# A Nanobody on a Roadblock/LAMTOR2 Domain Protein: Reading the Interface Residue by Residue

## The surface under the binder

The binder covers a patch where a helix, the loop that follows it, and a nearby strand come together. The helix offers greasy leucines with polar neighbors. The strand offers a charged pair, then runs into a short polar loop. The target is a Roadblock/LAMTOR2 domain-containing protein from an unclassified member of the Xanthomonadaceae, and the binder is a nanobody, which reaches it with three loops: CDR1, CDR2 and CDR3. All the structures and binding effects described here come from computation; none has been measured.

Target sequence: MKTSLTAVDLSHIDRNTCSEAINDLLLNCDGVTAVMLALRDGHSFMERSQTQLDGGKLAAITSSLHALGATALRELRAGVLDHVLVTGSGGKLLIASIPNSDGMLILSVLSSNDARLGMVLGRTMAAAQKIGSSF

Starting binder sequence: QVQLQESGGGLVQAGGSLRLSCAASGRTSSILIMGWFRQAPGTEREFVAAIGVKNGRTYYADSVKGRFTISIDKAKNTVYLQMNSLKPEDTAVYYCAANEDASIYGDYDYWGQGTQVTVSS

In silico complex, binder last:
């Protein structure tokens, strides 16, 4: 089904809900510096940032890490992917599936080192649920 | 439906100071970010500074950090750019901009007409 992975029907996505959710993350979650909704095929759907950001690269990274995380859990019989977290000396990248999107829409949140992980995670998962409930 | 009007530009000697103002009118309640950009002849427009309208958080380009200060008077829907320790390299047309999304970089939704700042050596 490789050809079906590149055919995303964007007409069913509530863009206003997406915009509200990711604006709220960027403005009201301390330490969040960029937020992106990426498509499974590696393209950016919607992005907001406090820094100059290569959206194409972030979208490709987001879709690749999400797919690899899901594959890893499936191969290890560890269930369905909840999120991927990558931590580094300069920040954190958190990637979560959007519910009810059949894996087509993925939320990616970049945050600074001093961001509180529990807050970022909780807010990210809440934003994903809000976007998913609009389908 | 948002109009932006800059003022305060002019000629100033190197080392001097200048304060730019940007008055916003119209349907301003949807604006999340206001900021300043500048463009010298033959160059691309570059980001200078921005402020979150509701949270007051400020953002600066590295080239102006420590010298420029952005602020907002919510009662007047007016954003200010205080420019200190001016250099000839700061010579440009300065544009006020407003954004209905939370992005600091990228295309802003509304733009002013620009005000000239000239810094002589």
């Amino acid at each position: 089904m490789k050809t079906s992975l590149t055919a995303v029907d964007l007409s069913h996505i509530d863009r206003n809900t997406c915009s509200e959710a990711i604006n709220d993350l960027l403005l009201n979650c301390d330490g969040v510096t960029a937020v992106m909704l990426a498509l499974r095929d590696g393209h950016s759907f919607m992005e907001r940032s406090q820094t100059q950001l290569d959206g194409g690269k972030l979208a490709a990274i987001t879709s690749s890490l999400h797919a690899l995380g899901a594959t890893a859990l499936r191969e290890l019989r560890a269930g369905v992917l909840d999120h991927v977290l990558v931590t580094g000396s300069g920040g954190k990248l958190l990637i979560a599936s959007i519910p009810n999107s059949d894996g087509m829409l993925i939320l990616s949140v970049l945050s600074s080192n001093d961001a509180r992980l529990g807050m970022v995670l909780g807010r990210t998962m809440a934003a994903a649920q809000k976007i998913g409930s609009s389908f | 439906q948002v109009q932006l009007q800059e003022s305060g530009g002019g000629l100033v000697q190197a080392g001097g100071s200048l304060r730019l103002s940007c008055a916003a009118s119209g349907r301003t309640s949807s604006i999340l970010i206001m900021g300043w950009f500048r463009q010298a002849p033959g160059t691309e427009r570059e980001f200078v500074a921005a402020i979150g309208v509701k949270n007051g958080r400020t953002y600066y380009a590295d080239s102006v950090k420590g010298r420029f200060t952005i602020s907002i008077d919510k009662a007047k829907n007016t954003v200010y750019l205080q420019m200190n320790s001016l250099k000839p390299e700061d010579t440009a047309v300065y544009y006020c901009a407003a954004n209905e999304d939370a992005s600091i970089y990228g295309d802003y939704d509304y733009w002013g007409q620009g005000t000239q700042v000239t810094v002589s050596s």

Residues are numbered sequentially along each chain. On the target, Asn23, Leu26, Leu27 and Asn28 lie on the helix, Cys29 and Asp30 in the loop after it, Glu47, Arg48 and Ser49 on the strand, and Gln50, Thr51 and Gln52 in the polar loop beyond.

In the starting model, the binder's Leu32 (CDR1) rests against Asn23 and Leu27. From CDR2, Asn55 hydrogen-bonds to the backbone of Leu27, and Tyr59 both contacts and hydrogen-bonds Gln50. CDR3 does the most: Asp101 forms a salt bridge with Arg48, Ala102 sits on the helix, Ile104 pairs backbone to backbone with Ser49, and Tyr105 lies over Gln50, Thr51 and Gln52. This is the first current lead.

## CDR3 along the strand and polar loop

The first variant, D101E + S103N, changes two CDR3 residues facing the strand. It is expected to reduce affinity, so the lead stays as it is. Asp101 holds the salt bridge with Arg48, while Ser103 has only slight contact with Glu47, Arg48 and Ser49. The new side chains are not placed with confidence, so the contacts cannot explain the result or say which mutation is responsible.

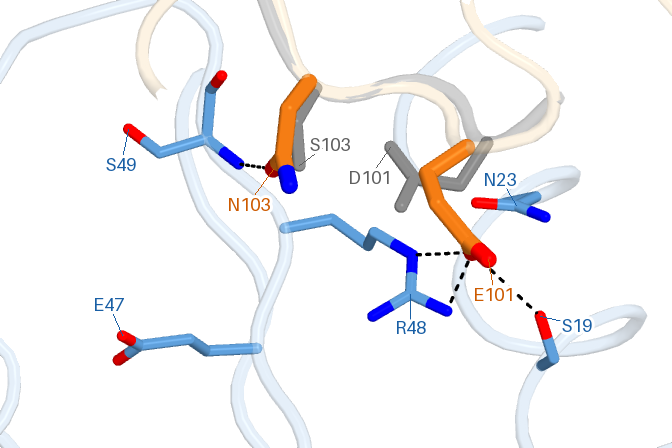
D101E + S103N near target residues Ser19, Asn23, Glu47, Arg48 and Ser49, with the old side chains in gray, the new ones in orange and the target in blue. These views use one predicted model apiece and draw its polar contacts as dashes; the text follows the consensus of the predictions, so the two can differ.

The next variant, G52A + Y105S, pairs a CDR2 mutation with one in CDR3, and it is computed to be favorable. Both mutations enter the lead. Tyr105 covers three polar-loop residues with its ring; Ser105 touches only Thr51 but hydrogen-bonds to Ser49 and to the backbone of Thr51. Ala52 adds a faint contact with Leu27. Nearby, Asn55 gains a hydrogen bond to Asn28 while Tyr59 loses its bond to Gln50. A small polar side chain may suit this polar stretch better than a large ring, though the two mutations are not tested apart.

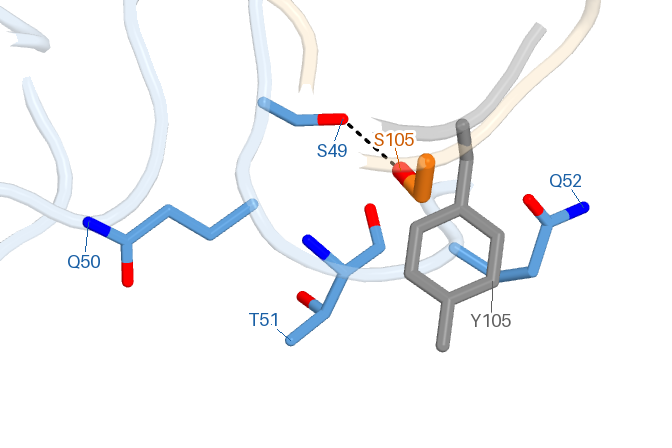
Y105S beside target residues Ser49, Gln50, Thr51 and Gln52.

S103N now appears by itself, and this variant is expected to enhance affinity; Asn103 joins the lead. In the current lead, the Ser103 side chain already hydrogen-bonds to the backbone of Ser49. Asn103 keeps that bond and also packs against Arg48, so the likely benefit is extra reach without loss of polarity. Elsewhere, Ile33 settles on Leu27, and Ser105 gains hydrogen bonds to the backbones of Gln50 and Gln52. Because S103N does well here, D101E becomes the likelier weak point of the first variant, although the surrounding loop has changed since then.

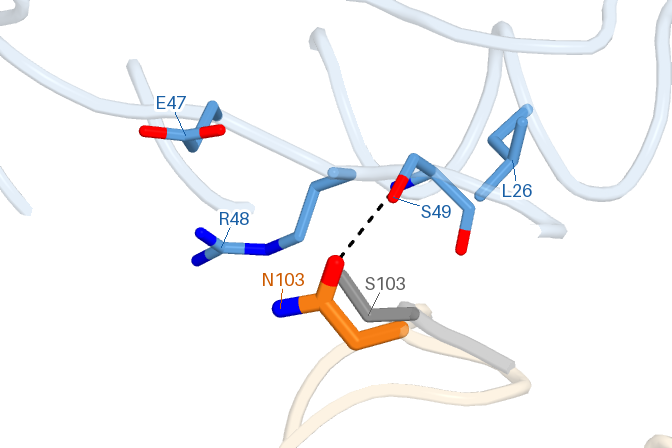
S103N beside target residues Leu26, Glu47, Arg48 and Ser49.

With G106N, a residue that has no side chain and no steady target contact receives a polar one. The variant is computed to be favorable, and Asn106 is carried forward. It now packs against Gln52, while Ser105 gives up its hydrogen bond to that residue's backbone. The new polar contact plausibly outweighs the lost bond.

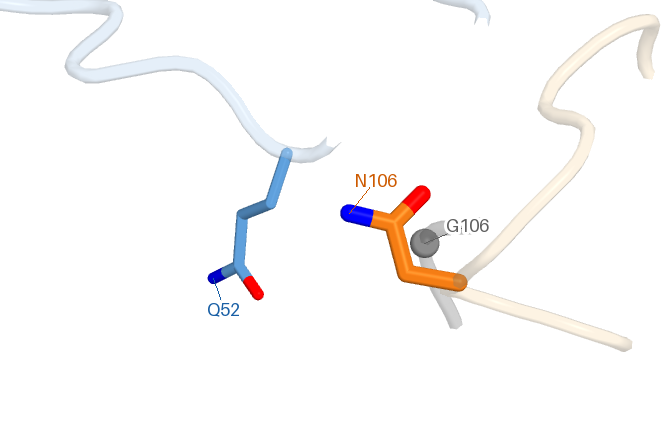
G106N beside target residue Gln52.

D107M replaces a charged residue with a greasy one, one position further along CDR3. Affinity is expected to fall sharply, and the lead keeps Asp107. Asp107 makes no steady contact with the target, and Met107 is not placed with confidence. The interface therefore offers no explanation for so large a loss.

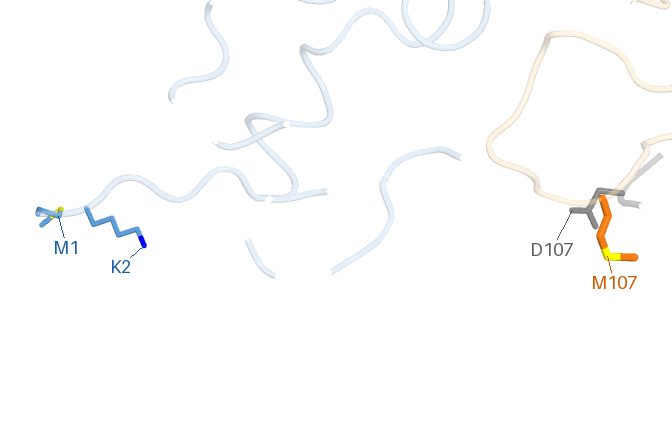
D107M, drawn with target residues Met1 and Lys2.

## CDR2 over the end of the helix

R57D reverses a charge in CDR2. The variant is computed to be unfavorable, and Arg57 stays. In the lead, this arginine forms a salt bridge with the target's Asp30 and hydrogen-bonds to the backbone of Leu27. Asp57 keeps no steady contact. The simplest inference is electrostatic: a negative side chain cannot pair with the negative Asp30 and would tend to be repelled by it.

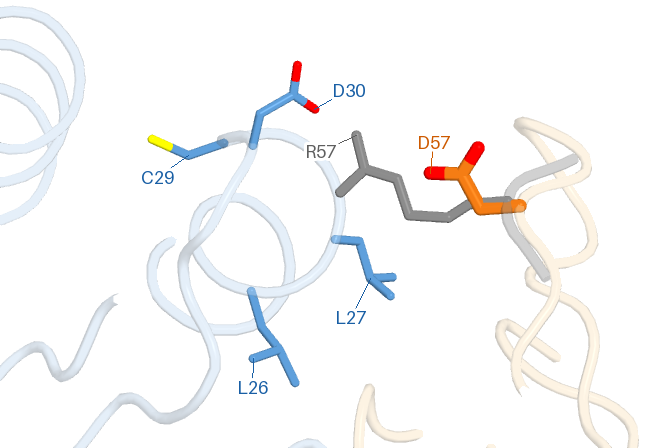
R57D beside target residues Leu26, Leu27, Cys29 and Asp30.

Y59E + D109Y exchanges an aromatic residue for an acid in CDR2 and an acid for an aromatic in CDR3. Predicted affinity drops by a large margin, and neither mutation is kept. Tyr59 packs on Gln50, whereas Asp109 has no steady contact with the target. Losing the ring at position 59 may contribute, but neither new side chain has a trustworthy position, and the pair cannot be separated.

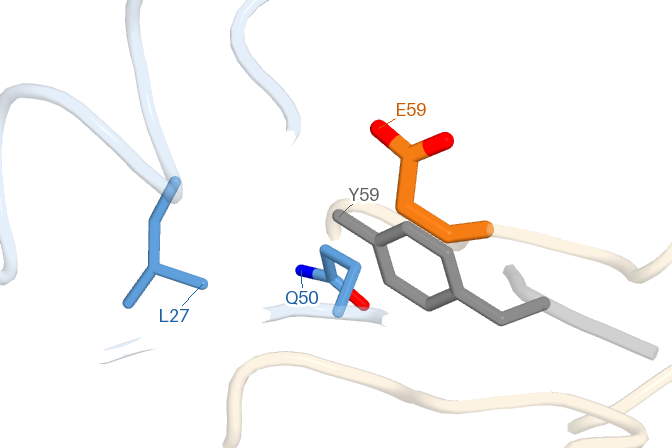
Y59E beside target residues Leu27 and Gln50.

## Arg48 and the leucine face of the helix

D101I returns to the residue opposite Arg48, trading an acid for a greasy side chain. It is computed to be about neutral, so the lead is unchanged. The salt bridge disappears, yet Ile101 still packs on Arg48. Nonpolar contact with the long arginine side chain may make up for the lost charge pairing.

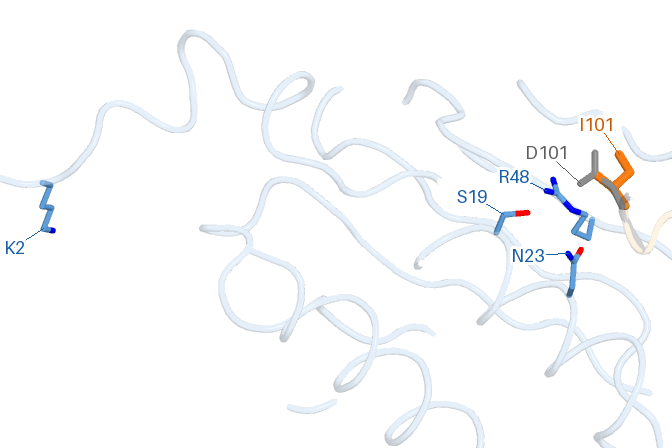
D101I beside target residues Lys2, Ser19, Asn23 and Arg48.

L32T + D109S alters one CDR1 residue and one CDR3 residue. This variant is expected to reduce affinity greatly, and both original residues remain. Leu32 packs on Asn23 and Leu27; the smaller, more polar Thr32 hardly meets either. Position 109 lacks steady target contact before and after. The contacts point toward the lost greasy packing at Leu32, but D109S is present too, so its share remains unknown.

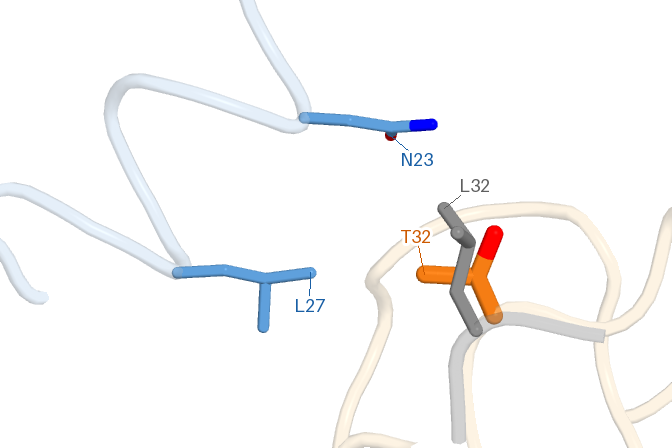
L32T beside target residues Asn23 and Leu27.

I33V + N106H trims a greasy CDR1 residue and puts an aromatic, polar one near the end of CDR3. It is computed to be strongly favorable, and both mutations enter the lead. Val33 keeps the packing on Leu27 that Ile33 had. Asn106 touches only Gln52, whereas His106 packs across Ser49, Thr51 and Gln52 and hydrogen-bonds to Ser49. The broader polar and aromatic contact is a reasonable explanation, but no variant tests either mutation alone.

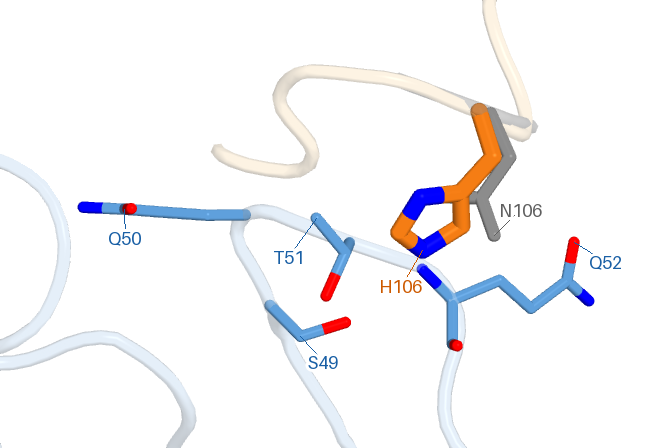
N106H beside target residues Ser49, Gln50, Thr51 and Gln52.

## Both ends of the CDR3 contact

D101E + H106N touches the Arg48 end and the polar-loop end of CDR3 together. The predicted loss of affinity is large, and the lead holds. Glu101 still packs on Arg48, but the salt bridge is gone even though the charge is the same. Asn106 hydrogen-bonds to and packs on Gln52, giving up the contacts His106 makes with Ser49 and Thr51. Each end loses something, and the result cannot be divided between them.

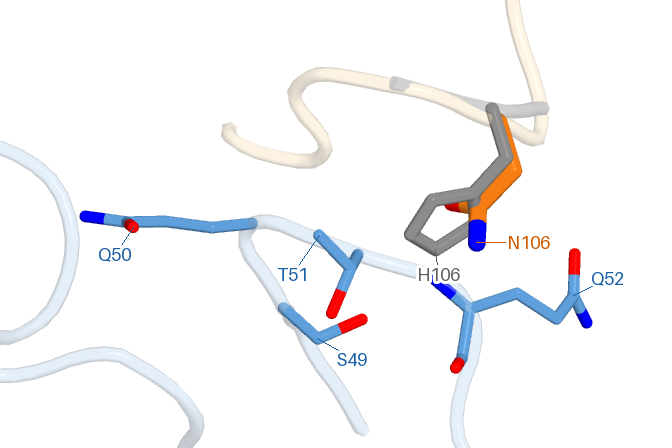
H106N beside target residues Ser49, Gln50, Thr51 and Gln52.

D101W puts a large aromatic residue opposite Arg48. The variant is expected to reduce affinity, so Asp101 stays. Trp101 packs on Arg48 without a salt bridge, and His106 gains a hydrogen bond to the backbone of Ser49 while losing its packing there. Since the equally uncharged Ile101 came out about even, though in an earlier lead, the size of tryptophan may be part of the problem.

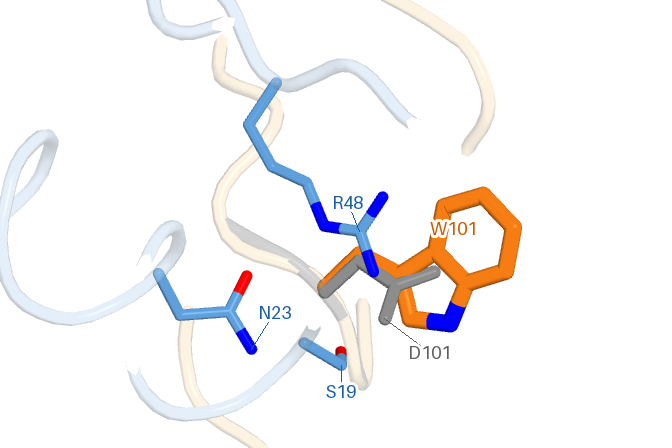
D101W beside target residues Ser19, Asn23 and Arg48.

## The core of CDR3 and its edge

S30G + A102G removes a side chain from CDR1 and another from CDR3. It is computed to be unfavorable, and neither mutation is adopted. Ala102 packs on Asn23, Leu26 and Leu27, and its backbone hydrogen-bonds to Asn23. Gly102 retains only faint contacts, and Leu32 and Val33 both lose their packing on Leu27. Position 30 has no steady target contact in either form. The missing methyl at 102 is a plausible cause, though the pair is not separated.

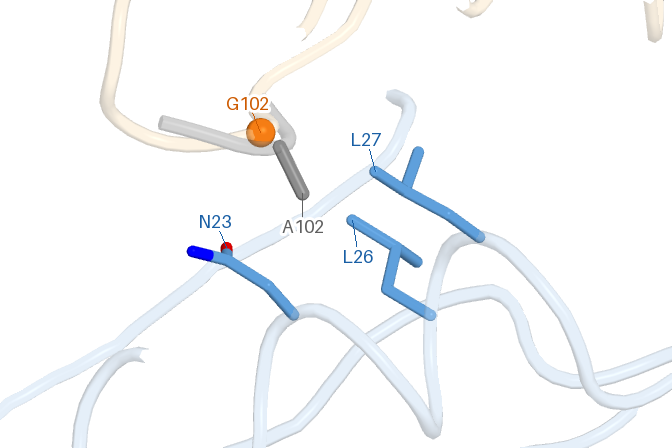
A102G beside target residues Asn23, Leu26 and Leu27.

I104F enlarges a greasy residue in the middle of CDR3. Despite the added contact, this variant is expected to reduce affinity, and Ile104 remains. Phe104 keeps the backbone pairing with Ser49 and the packing on Gln50, and it also reaches Leu26 and Leu27. Around it, however, Val33 loses Leu27, and Arg57 swaps its salt bridge with Asp30 and its bond to the Leu27 backbone for bonds to the backbones of Leu26 and Val32. Tyr59 gains packing on Thr51. The larger ring probably costs more in disturbed neighbors than it earns.

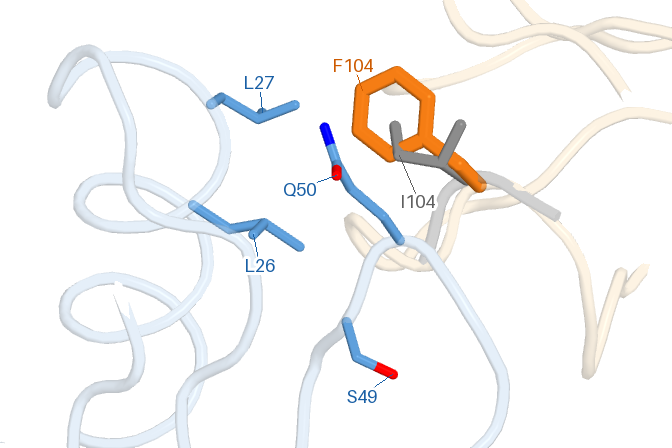
I104F beside target residues Leu26, Leu27, Ser49 and Gln50.

E100K reverses a charge at the edge of CDR3. It is computed to make almost no difference, and the lead keeps Glu100. Both side chains only graze Asn23, so a charge here probably has little to act on.

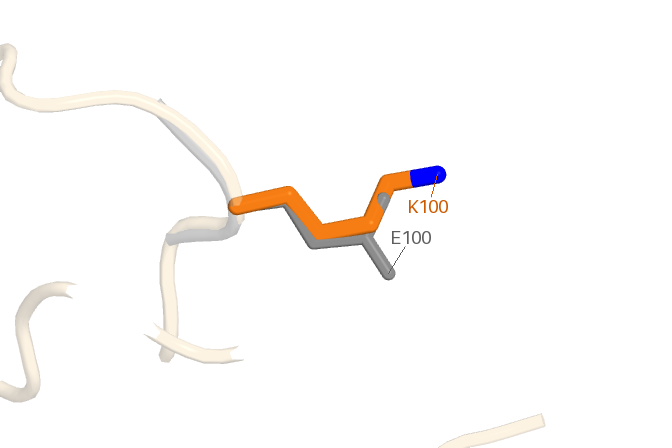
E100K, with no target residue close enough to be drawn.

## The assembled interface

The best design overall is the lead set by I33V + N106H. Relative to the start it carries I33V, G52A, S103N, Y105S and G106H, the last reached by way of asparagine. Its predicted affinity is far better than that of the starting binder.

Final binder sequence: QVQLQESGGGLVQAGGSLRLSCAASGRTSSILVMGWFRQAPGTEREFVAAIAVKNGRTYYADSVKGRFTISIDKAKNTVYLQMNSLKPEDTAVYYCAANEDANISHDYDYWGQGTQVTVSS

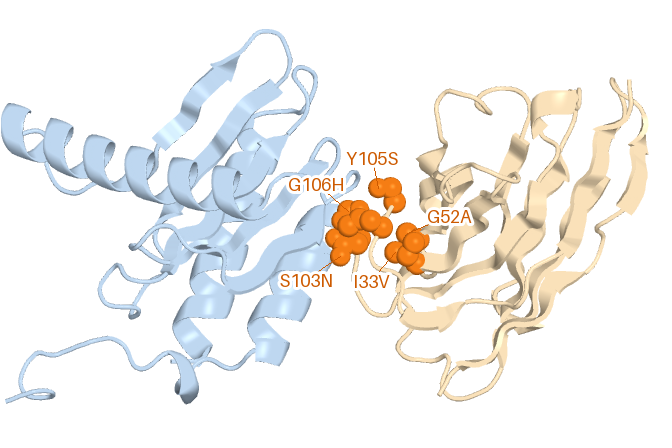
The whole final complex, with the target in pale blue, the binder in pale orange and the side chains that differ from the start as orange spheres.

## What this target wants from a binder

On the leucine face of the helix, the predictions favor compact, greasy side chains: Leu32 and Val33 against Leu27, with Ala102 tucked over Asn23, Leu26 and Leu27. Thinning this layer with threonine at 32 or glycine at 102 goes with losses, though each was tried alongside a second mutation. More bulk is not a safe remedy either, as I104F suggests.

At the end of the helix, they favor a positive side chain at 57 to meet Asp30, and an acid there should be avoided. Tyr59, resting on Gln50, looks worth keeping, though its only replacement came with D109Y.

Opposite Arg48, aspartate at 101 serves well and isoleucine comes out about equal. Tryptophan is unfavorable, and glutamate appears only in losing pairs, so matching the charge is not enough. Asn103 supports this area by packing on Arg48 and bonding to the Ser49 backbone.

Along Ser49 to Gln52, the predictions favor polar side chains that can hydrogen-bond: a small serine at 105 and, at 106, asparagine over glycine, with histidine probably better still. The support for Ser105 and His106 comes from paired mutations, so it is less certain. Finally, a residue without target contacts is not always free to change: E100K matters little, but D107M is predicted to be very costly for reasons the interface does not reveal.